The target is a bacterial cupin domain-containing protein.

Target sequence: MIIDFKKMEATTVPNFKGGEGEYVVKTYLDEQNRIMQGLLPPGASIGMHMHEKNSETYYIISGTGHVVMDDGTEEDFTVGEMHYCPMGHGHTLINRTDSDLVFLGIVSEHHD

Starting nanobody (both chains numbered sequentially): QVQLQESGGGLVQAGGSLRLSCTTSGFTLGTIPDSWFRQAPGEEREFVGAIFWDGDVTDYADSVKGRFTISRDNAKNTFYLQMNSLKTEDTAVYYCAKQAQVREDGTVYSKTYWGQGTQVTVSS

Co-folded model of the target and the binder:
């Protein structure tokens, strides 16, 4: 199976998870995974959220992302790098730059 | 095969309430979002609101914020638009929509599917 984001319609989600601005996202969803190509315009963010029964990764395609973890740890990551939020933790994704942040996101479900 | 059907439209006095339903069938892959749109006579179709994922995010047009609420019942394959404090300006044909995943030749992409619409008329 091939997921073709070029043929997917984008969805615009305002204030996602209590973040700033608009999150523009193309999503494949099944019972095991949410697989996304996401875009955060300058100043936009995905707000702090907890992953209680899943985990999330962000891989940067273009731009630089800023992460604040639930424990207050902060990191920047850029093209070719991946942020991993393990199950039991919370995180953000923030674009504090002047260009679009484009990334691949994967939420993996951890079923009992 | 894929179908969306609105119901619950009708005539209501200003200040009243109405609940629209969208019953869906024939979706084989996951969908995001479940949305409501409306079209008044002589106007372009406009966004009313959407519900994303398991309802942890919702979005509404400014003109309906605080008056309209979207909810979902996945067990019944149905999502709803609760309209409160209705105004004459809310008179329109209301459409439900789903953005669904489509598989074609081993490739997955998305397509938006629309219902036929239901008339809501708000009298003064």

All structures and binding effects here are computed, with nothing measured.

The first design makes four changes to the binder: F52->E, D59->A, T107->A and Y109->L. In CDR2, F52 rests on target T11 and V13 and D59 on target P14, while in CDR3, T107 meets target D4 and Y109 target K7. Built from the starting nanobody, its parent, this variant is predicted to be the weaker binder. It has no reliable pose, but trading a ring for a charge beside target V13 may contribute.

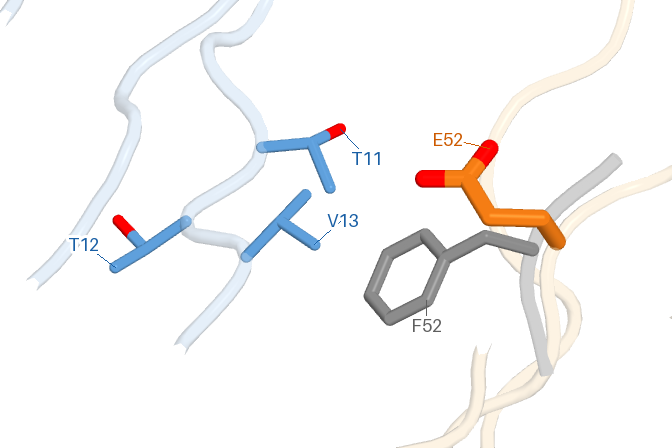
F52->E overlaid on the parent's pose near target T11 and V13, with the old side chain gray, the new one orange and target residues blue. The close-ups each come from a single predicted structure, whose polar contacts are dashed; a bond that most other predictions lack is treated as absent in the text.

V108->G removes a CDR3 side chain that lies against target M1 and Y28, at a position whose backbone hydrogen-bonds to those of target I2 and D4. Predicted affinity goes down. The new pose is uncertain, though glycine probably gives up hydrophobic contact and loosens the strand-like pairing.

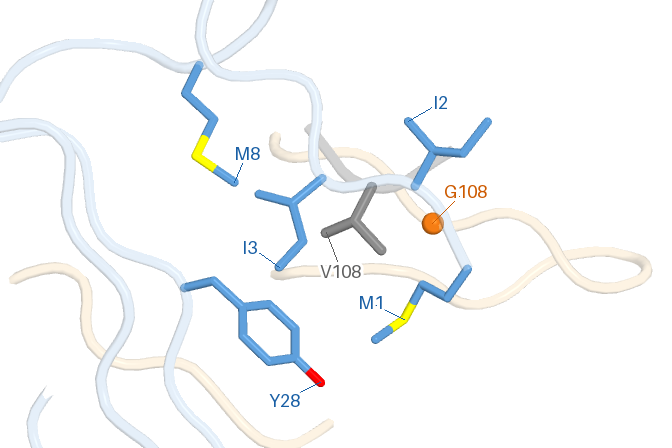
V108->G overlaid on the parent's pose, with target M1, I2 and Y28.

S110->M replaces a CDR3 serine that touches target M8 and hydrogen-bonds to the backbone of target E9. After this change, the binder is expected to lose affinity relative to the parent. No clear pose emerges, but methionine lacks the hydroxyl and may be too long to sit so near the target's backbone.

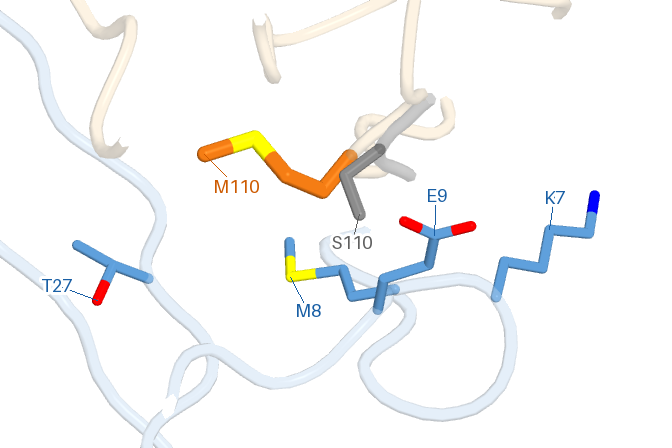
S110->M beside target K7, M8 and E9.

Next come W53->Q, Q101->T, V108->L and T112->N. In the parent, W53 contacts target F16 and R34, Q101 and V108 share target Y28, V108 also holds the target's N-terminal segment, and T112 hydrogen-bonds to target E9. Think of this set as a predicted downgrade to binding. Losing the broad tryptophan surface could matter, but without a trustworthy pose or separate changes, the cause stays open.

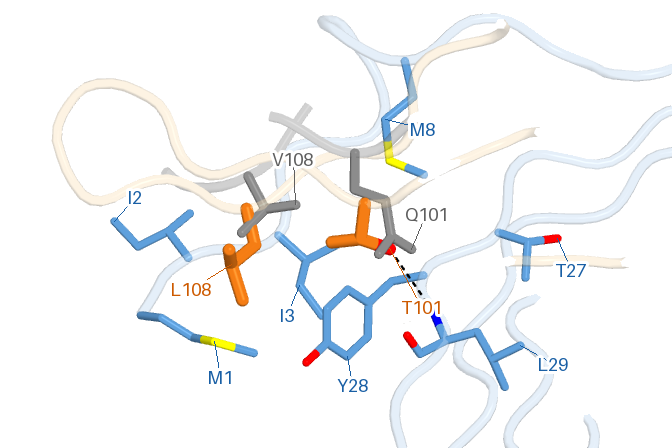
V108->L and Q101->T near target M1, I2 and Y28.

Another design combines V57->G, D59->N, Q101->Y and S110->G. Binder V57 covers target V13 and F16, D59 meets target P14, Q101 target Y28, and S110 target M8 and E9. Made from the same parent, the variant is modelled as the weaker binder. Its placement is unresolved; the two glycines plausibly strip away contacts while making both loops floppier.

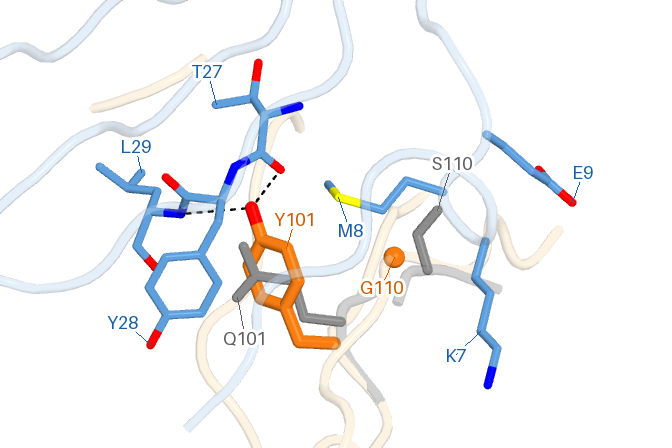
Q101->Y and S110->G with target M8, E9 and Y28.

F52->R alone swaps out the ring lying on target T11 and V13. Predicted affinity falls. There is no dependable pose to inspect, but a charged group probably pays to shed its water against this largely nonpolar patch, as the earlier glutamate may have.

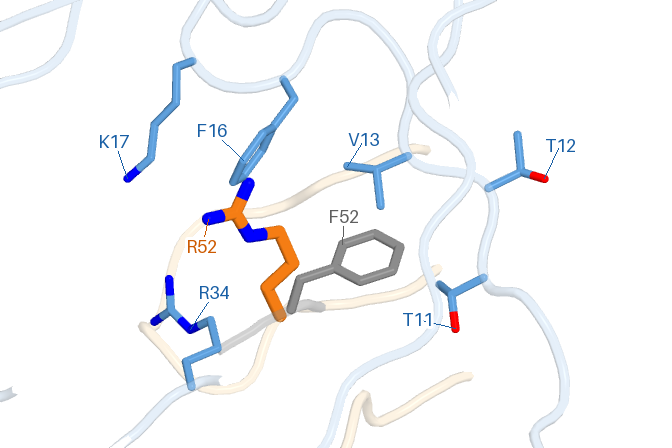
F52->R overlaid on the parent's pose, near target T11, V13 and F16.

D59->F and G106->D alter the aspartate beside target P14 and the CDR3 glycine whose backbone pairs with target I2. After these changes, the binder is expected to gain affinity over the parent. F59 reaches target V13 as well as P14, and D106 keeps the backbone bond, although binder Q99 loses its hydrogen bond to target T11. An aromatic ring suits valine and proline, which is a likely explanation, but this design cannot separate the two changes. Both are carried forward in the new parent.

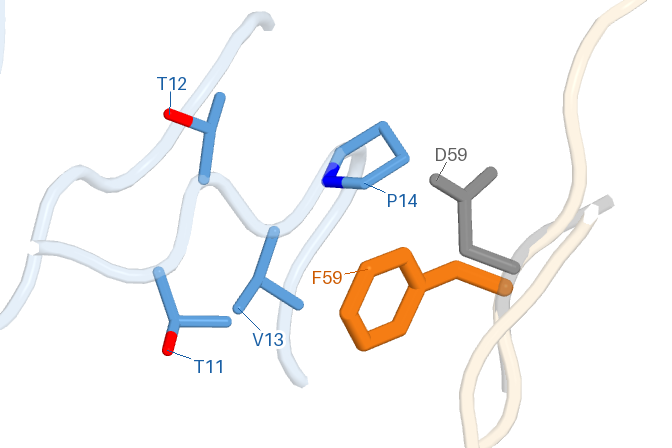
D59->F next to target V13 and P14.

I32->L, F52->Y, D54->N and Y109->P come together. In this parent, I32 in CDR1 touches target T27, F52 lies on target T11, V13 and F16, D54 forms a salt bridge with target K17, and Y109 leans on target K7. Consider the set a large downgrade to predicted binding. The pose is unreliable, but asparagine cannot keep the salt bridge, and proline could distort CDR3 right beside its paired backbone.

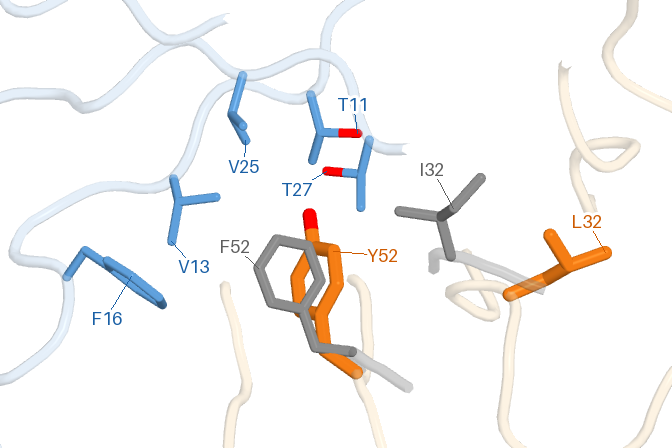
F52->Y and I32->L overlaid on the parent's pose, with target V13, F16 and T27.

F59->I and S110->I replace the ring on target V13 and P14 and a serine that now only grazes target K7, M8 and E9. Against its parent, this variant is predicted to be much the weaker binder. Its contacts cannot be read with confidence. Branched isoleucine may be a poor substitute for a flat ring at 59, too bulky at 110, or both.

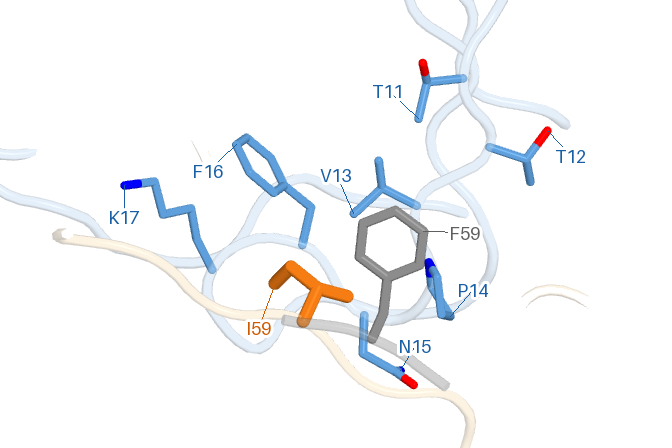
F59->I among target V13, P14 and N15.

R103->L changes a CDR3 arginine that has no consistent target contact in the current parent. Computed affinity goes down, so the parent stays. L103 does settle against target M1, and binder S110 picks up target M8, so the contacts do not explain the loss.

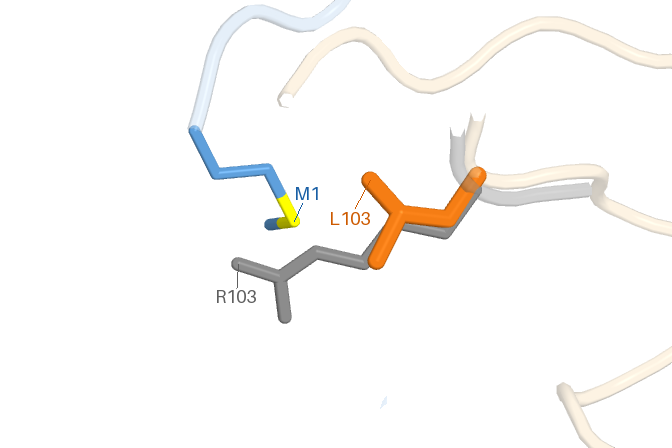
R103->L beside target M1.

F52->I puts an aliphatic side chain in place of the ring on target T11, V13 and F16. With this change, the binder shows a predicted gain in affinity and becomes the parent. I52 itself only brushes target T11 and V13, but neighbouring W53 gains contact with target F16 and M36 and a hydrogen bond to target T27. The smaller side chain may let the tryptophan seat better while keeping position 52 nonpolar, which arginine and glutamate do not.

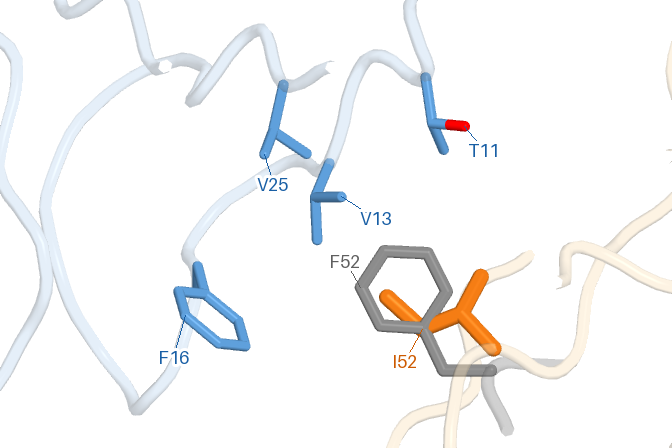
F52->I with target T11, V13 and F16.

V108->N and Y109->T act on adjacent CDR3 residues. The valine contacts target M1 and Y28 and pairs with the backbone of target I2 and D4, and the tyrosine lies along target K7. Think of the pair as a major downgrade to modelled binding. No convincing pose is found; the polar replacements presumably give up nonpolar surface that supports the pairing.

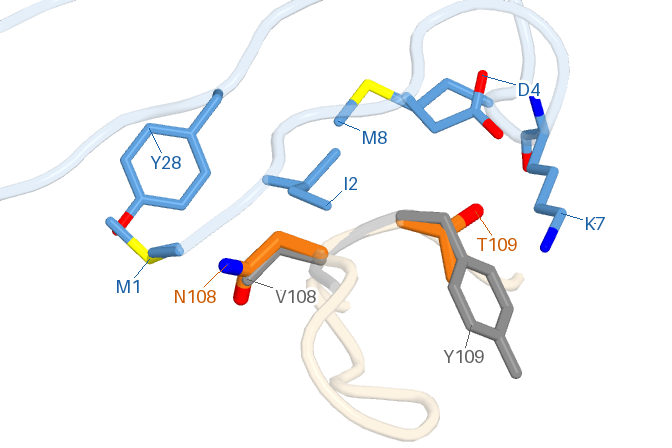
V108->N and Y109->T near target M1, D4, K7 and Y28.

The next design carries P33->A, I52->L, Q101->L and R103->L. Binder P33 skims target T11, and I52 skims target T11 and V13. Q101 contacts target Y28 and hydrogen-bonds to the backbone of target L29, while R103 now touches target M1. This variant is predicted to be the stronger binder and takes over as parent.

L52 sits on target V13, L101 on target Y28 and L103 on target M1, while A33 makes no lasting contact. Binder Q99 gains hydrogen bonds to target T11 and the E9 backbone, and D106 to the target M1 backbone, though W53 lets go of target F16 and T27. Leucines plausibly suit these hydrophobic partners, but no single change can take the credit, and R103->L alone is unfavorable in an earlier parent.

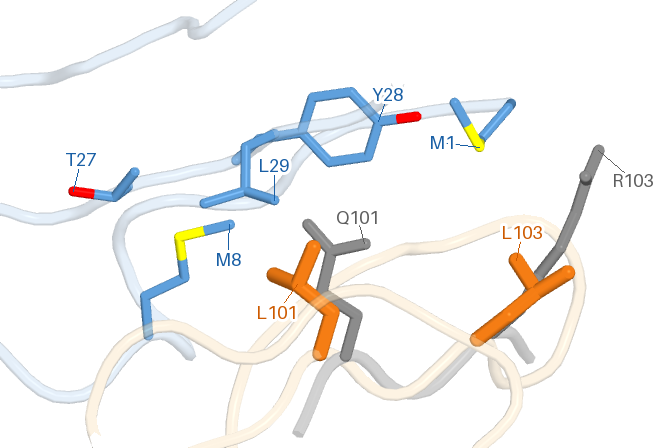
Q101->L and R103->L with target M1, Y28 and L29.

F59->D, L103->I, D106->N and T107->V follow. In the parent, F59 covers target V13 and P14, L103 touches target M1, D106 bonds to the backbone of target M1 and I2, and T107 meets target D4. Predicted affinity drops sharply. The CDR3 replacements keep their partners, although N106 rests against target M1 without the hydrogen bond. D59 merely grazes target N15, and binder V57 loses target F16. Binder L52 and W53 pick up that ring and D56 forms a salt bridge with target K17, apparently too little to offset the losses.

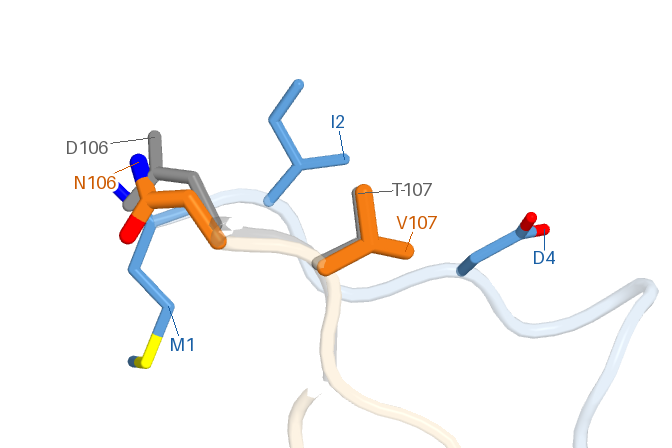
D106->N and T107->V along target M1, I2 and D4.

F59->H and Y109->F exchange one ring on target V13 and P14 and another on target K7. After these changes, the binder is expected to lose affinity relative to the parent. H59 keeps target P14 but loses V13, F109 still meets target K7, and L101 adds target L29. The smaller, more polar histidine is the likelier cause, though the missing tyrosine hydroxyl could also matter.

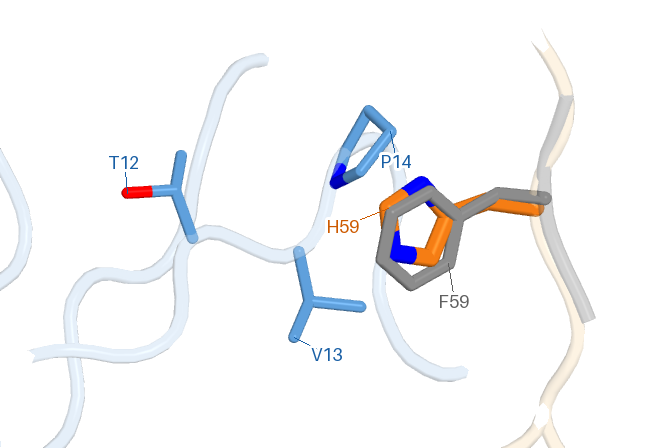
F59->H beside target T12, V13 and P14.

F59->D on its own puts the starting aspartate back in place of the ring on target V13 and P14. Count it as a large downgrade to predicted binding. D59 hardly reaches target P14 and N15, and binder V57 again loses target F16. New contacts from L52 to target F16, D56 to target K17 and L101 to target L29 do not compensate. This isolates position 59, and suggests that the patch needs a nonpolar cover that a carboxylate cannot supply.

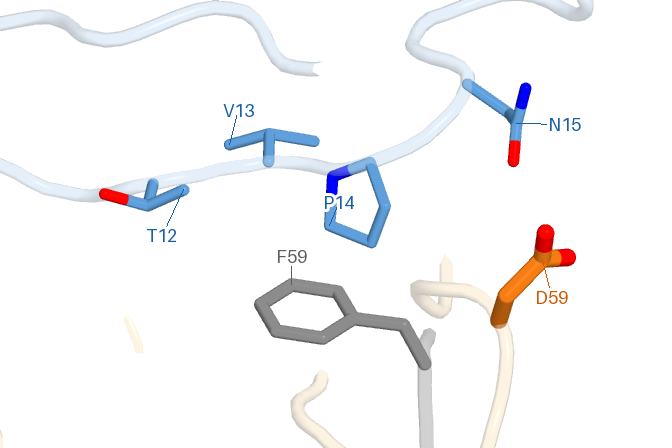
F59->D with target V13, P14 and N15.

Q99->R and V108->W enlarge two CDR3 residues. Q99 hydrogen-bonds to target T11 and the E9 backbone, and V108 sits against target M1 and Y28 within the backbone pairing. Built from the parent, this variant is computed to be the weaker binder. R99 makes a salt bridge with target E9 and bonds to target T11 and the A10 backbone, while W108 keeps the valine's contacts and adds target I3. However, binder D106 and S110 lose their hydrogen bonds to the backbone of target M1 and E9, respectively, so the added bulk may nudge the loop out of place.

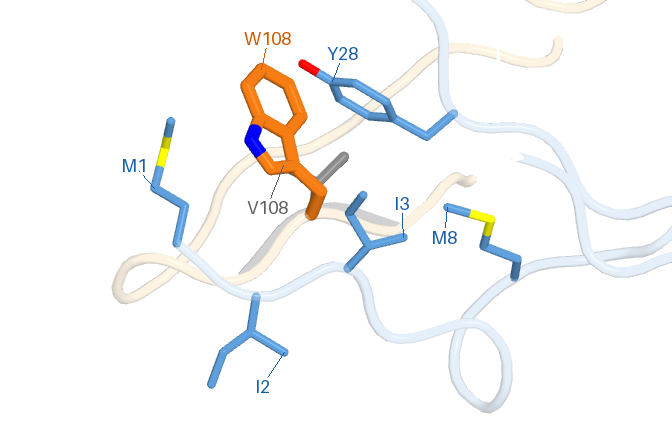
V108->W among target M1, I3 and Y28.

A33->L, F59->D, E104->D and T107->V are tried together. Binder A33 and E104 have no persistent target contact, F59 covers target V13 and P14, and T107 touches target D4. Predicted affinity goes down steeply. L33 reaches target T11, V107 keeps target D4 and D104 stays free, while D59 makes only glancing contact with target P14 and N15. CDR2 contacts shift as they do with F59->D alone, which is probably enough to explain the loss.

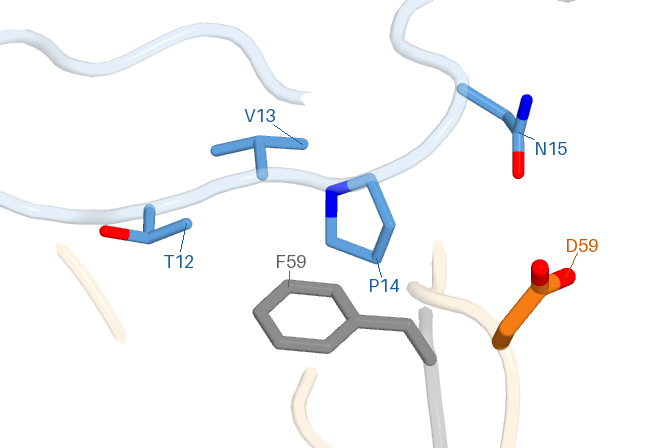
F59->D near target T12, V13, P14 and N15.

The best design overall carries P33->A, F52->L, D59->F, Q101->L, R103->L and G106->D. It is predicted to bind far better than the start, and its interface is modelled with confidence.

Final sequence: QVQLQESGGGLVQAGGSLRLSCTTSGFTLGTIADSWFRQAPGEEREFVGAILWDGDVTFYADSVKGRFTISRDNAKNTFYLQMNSLKTEDTAVYYCAKQALVLEDDTVYSKTYWGQGTQVTVSS

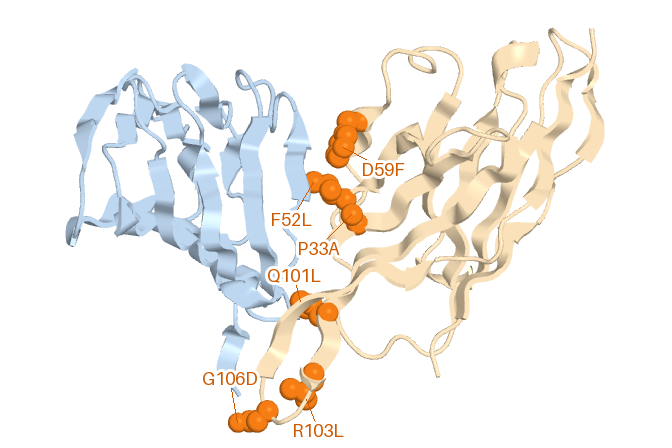
The whole final complex, with the target pale blue, the binder pale orange and side chains that differ from the start as orange spheres.

Against this target, the predictions favor a hydrophobic CDR2 face over target V13, P14 and F16. Phenylalanine at binder 59 has the clearest support, alongside a medium-sized aliphatic residue at 52, with V57 covering target F16. The best design also retains W53 against target L29 and R34, and the salt bridge from D54 to target K17.

In CDR3, they favor keeping the backbone of binder 106 and 108 paired with target I2 and D4, with a compact valine at 108 and a small hydrogen-bonding serine at 110. Leucines at 101 and 103 fit target Y28 and M1, though their benefit appears only as part of a combination. Binder Y109 lies on target K7, and Q99 and T112 supply hydrogen bonds around target E9 and T11.

The predictions argue against charge at binder 52, aspartate at 59, glycine at 108 and bulk at 110. They also caution against choosing a side chain just because it adds contacts, since several designs gain contacts and still lose predicted affinity.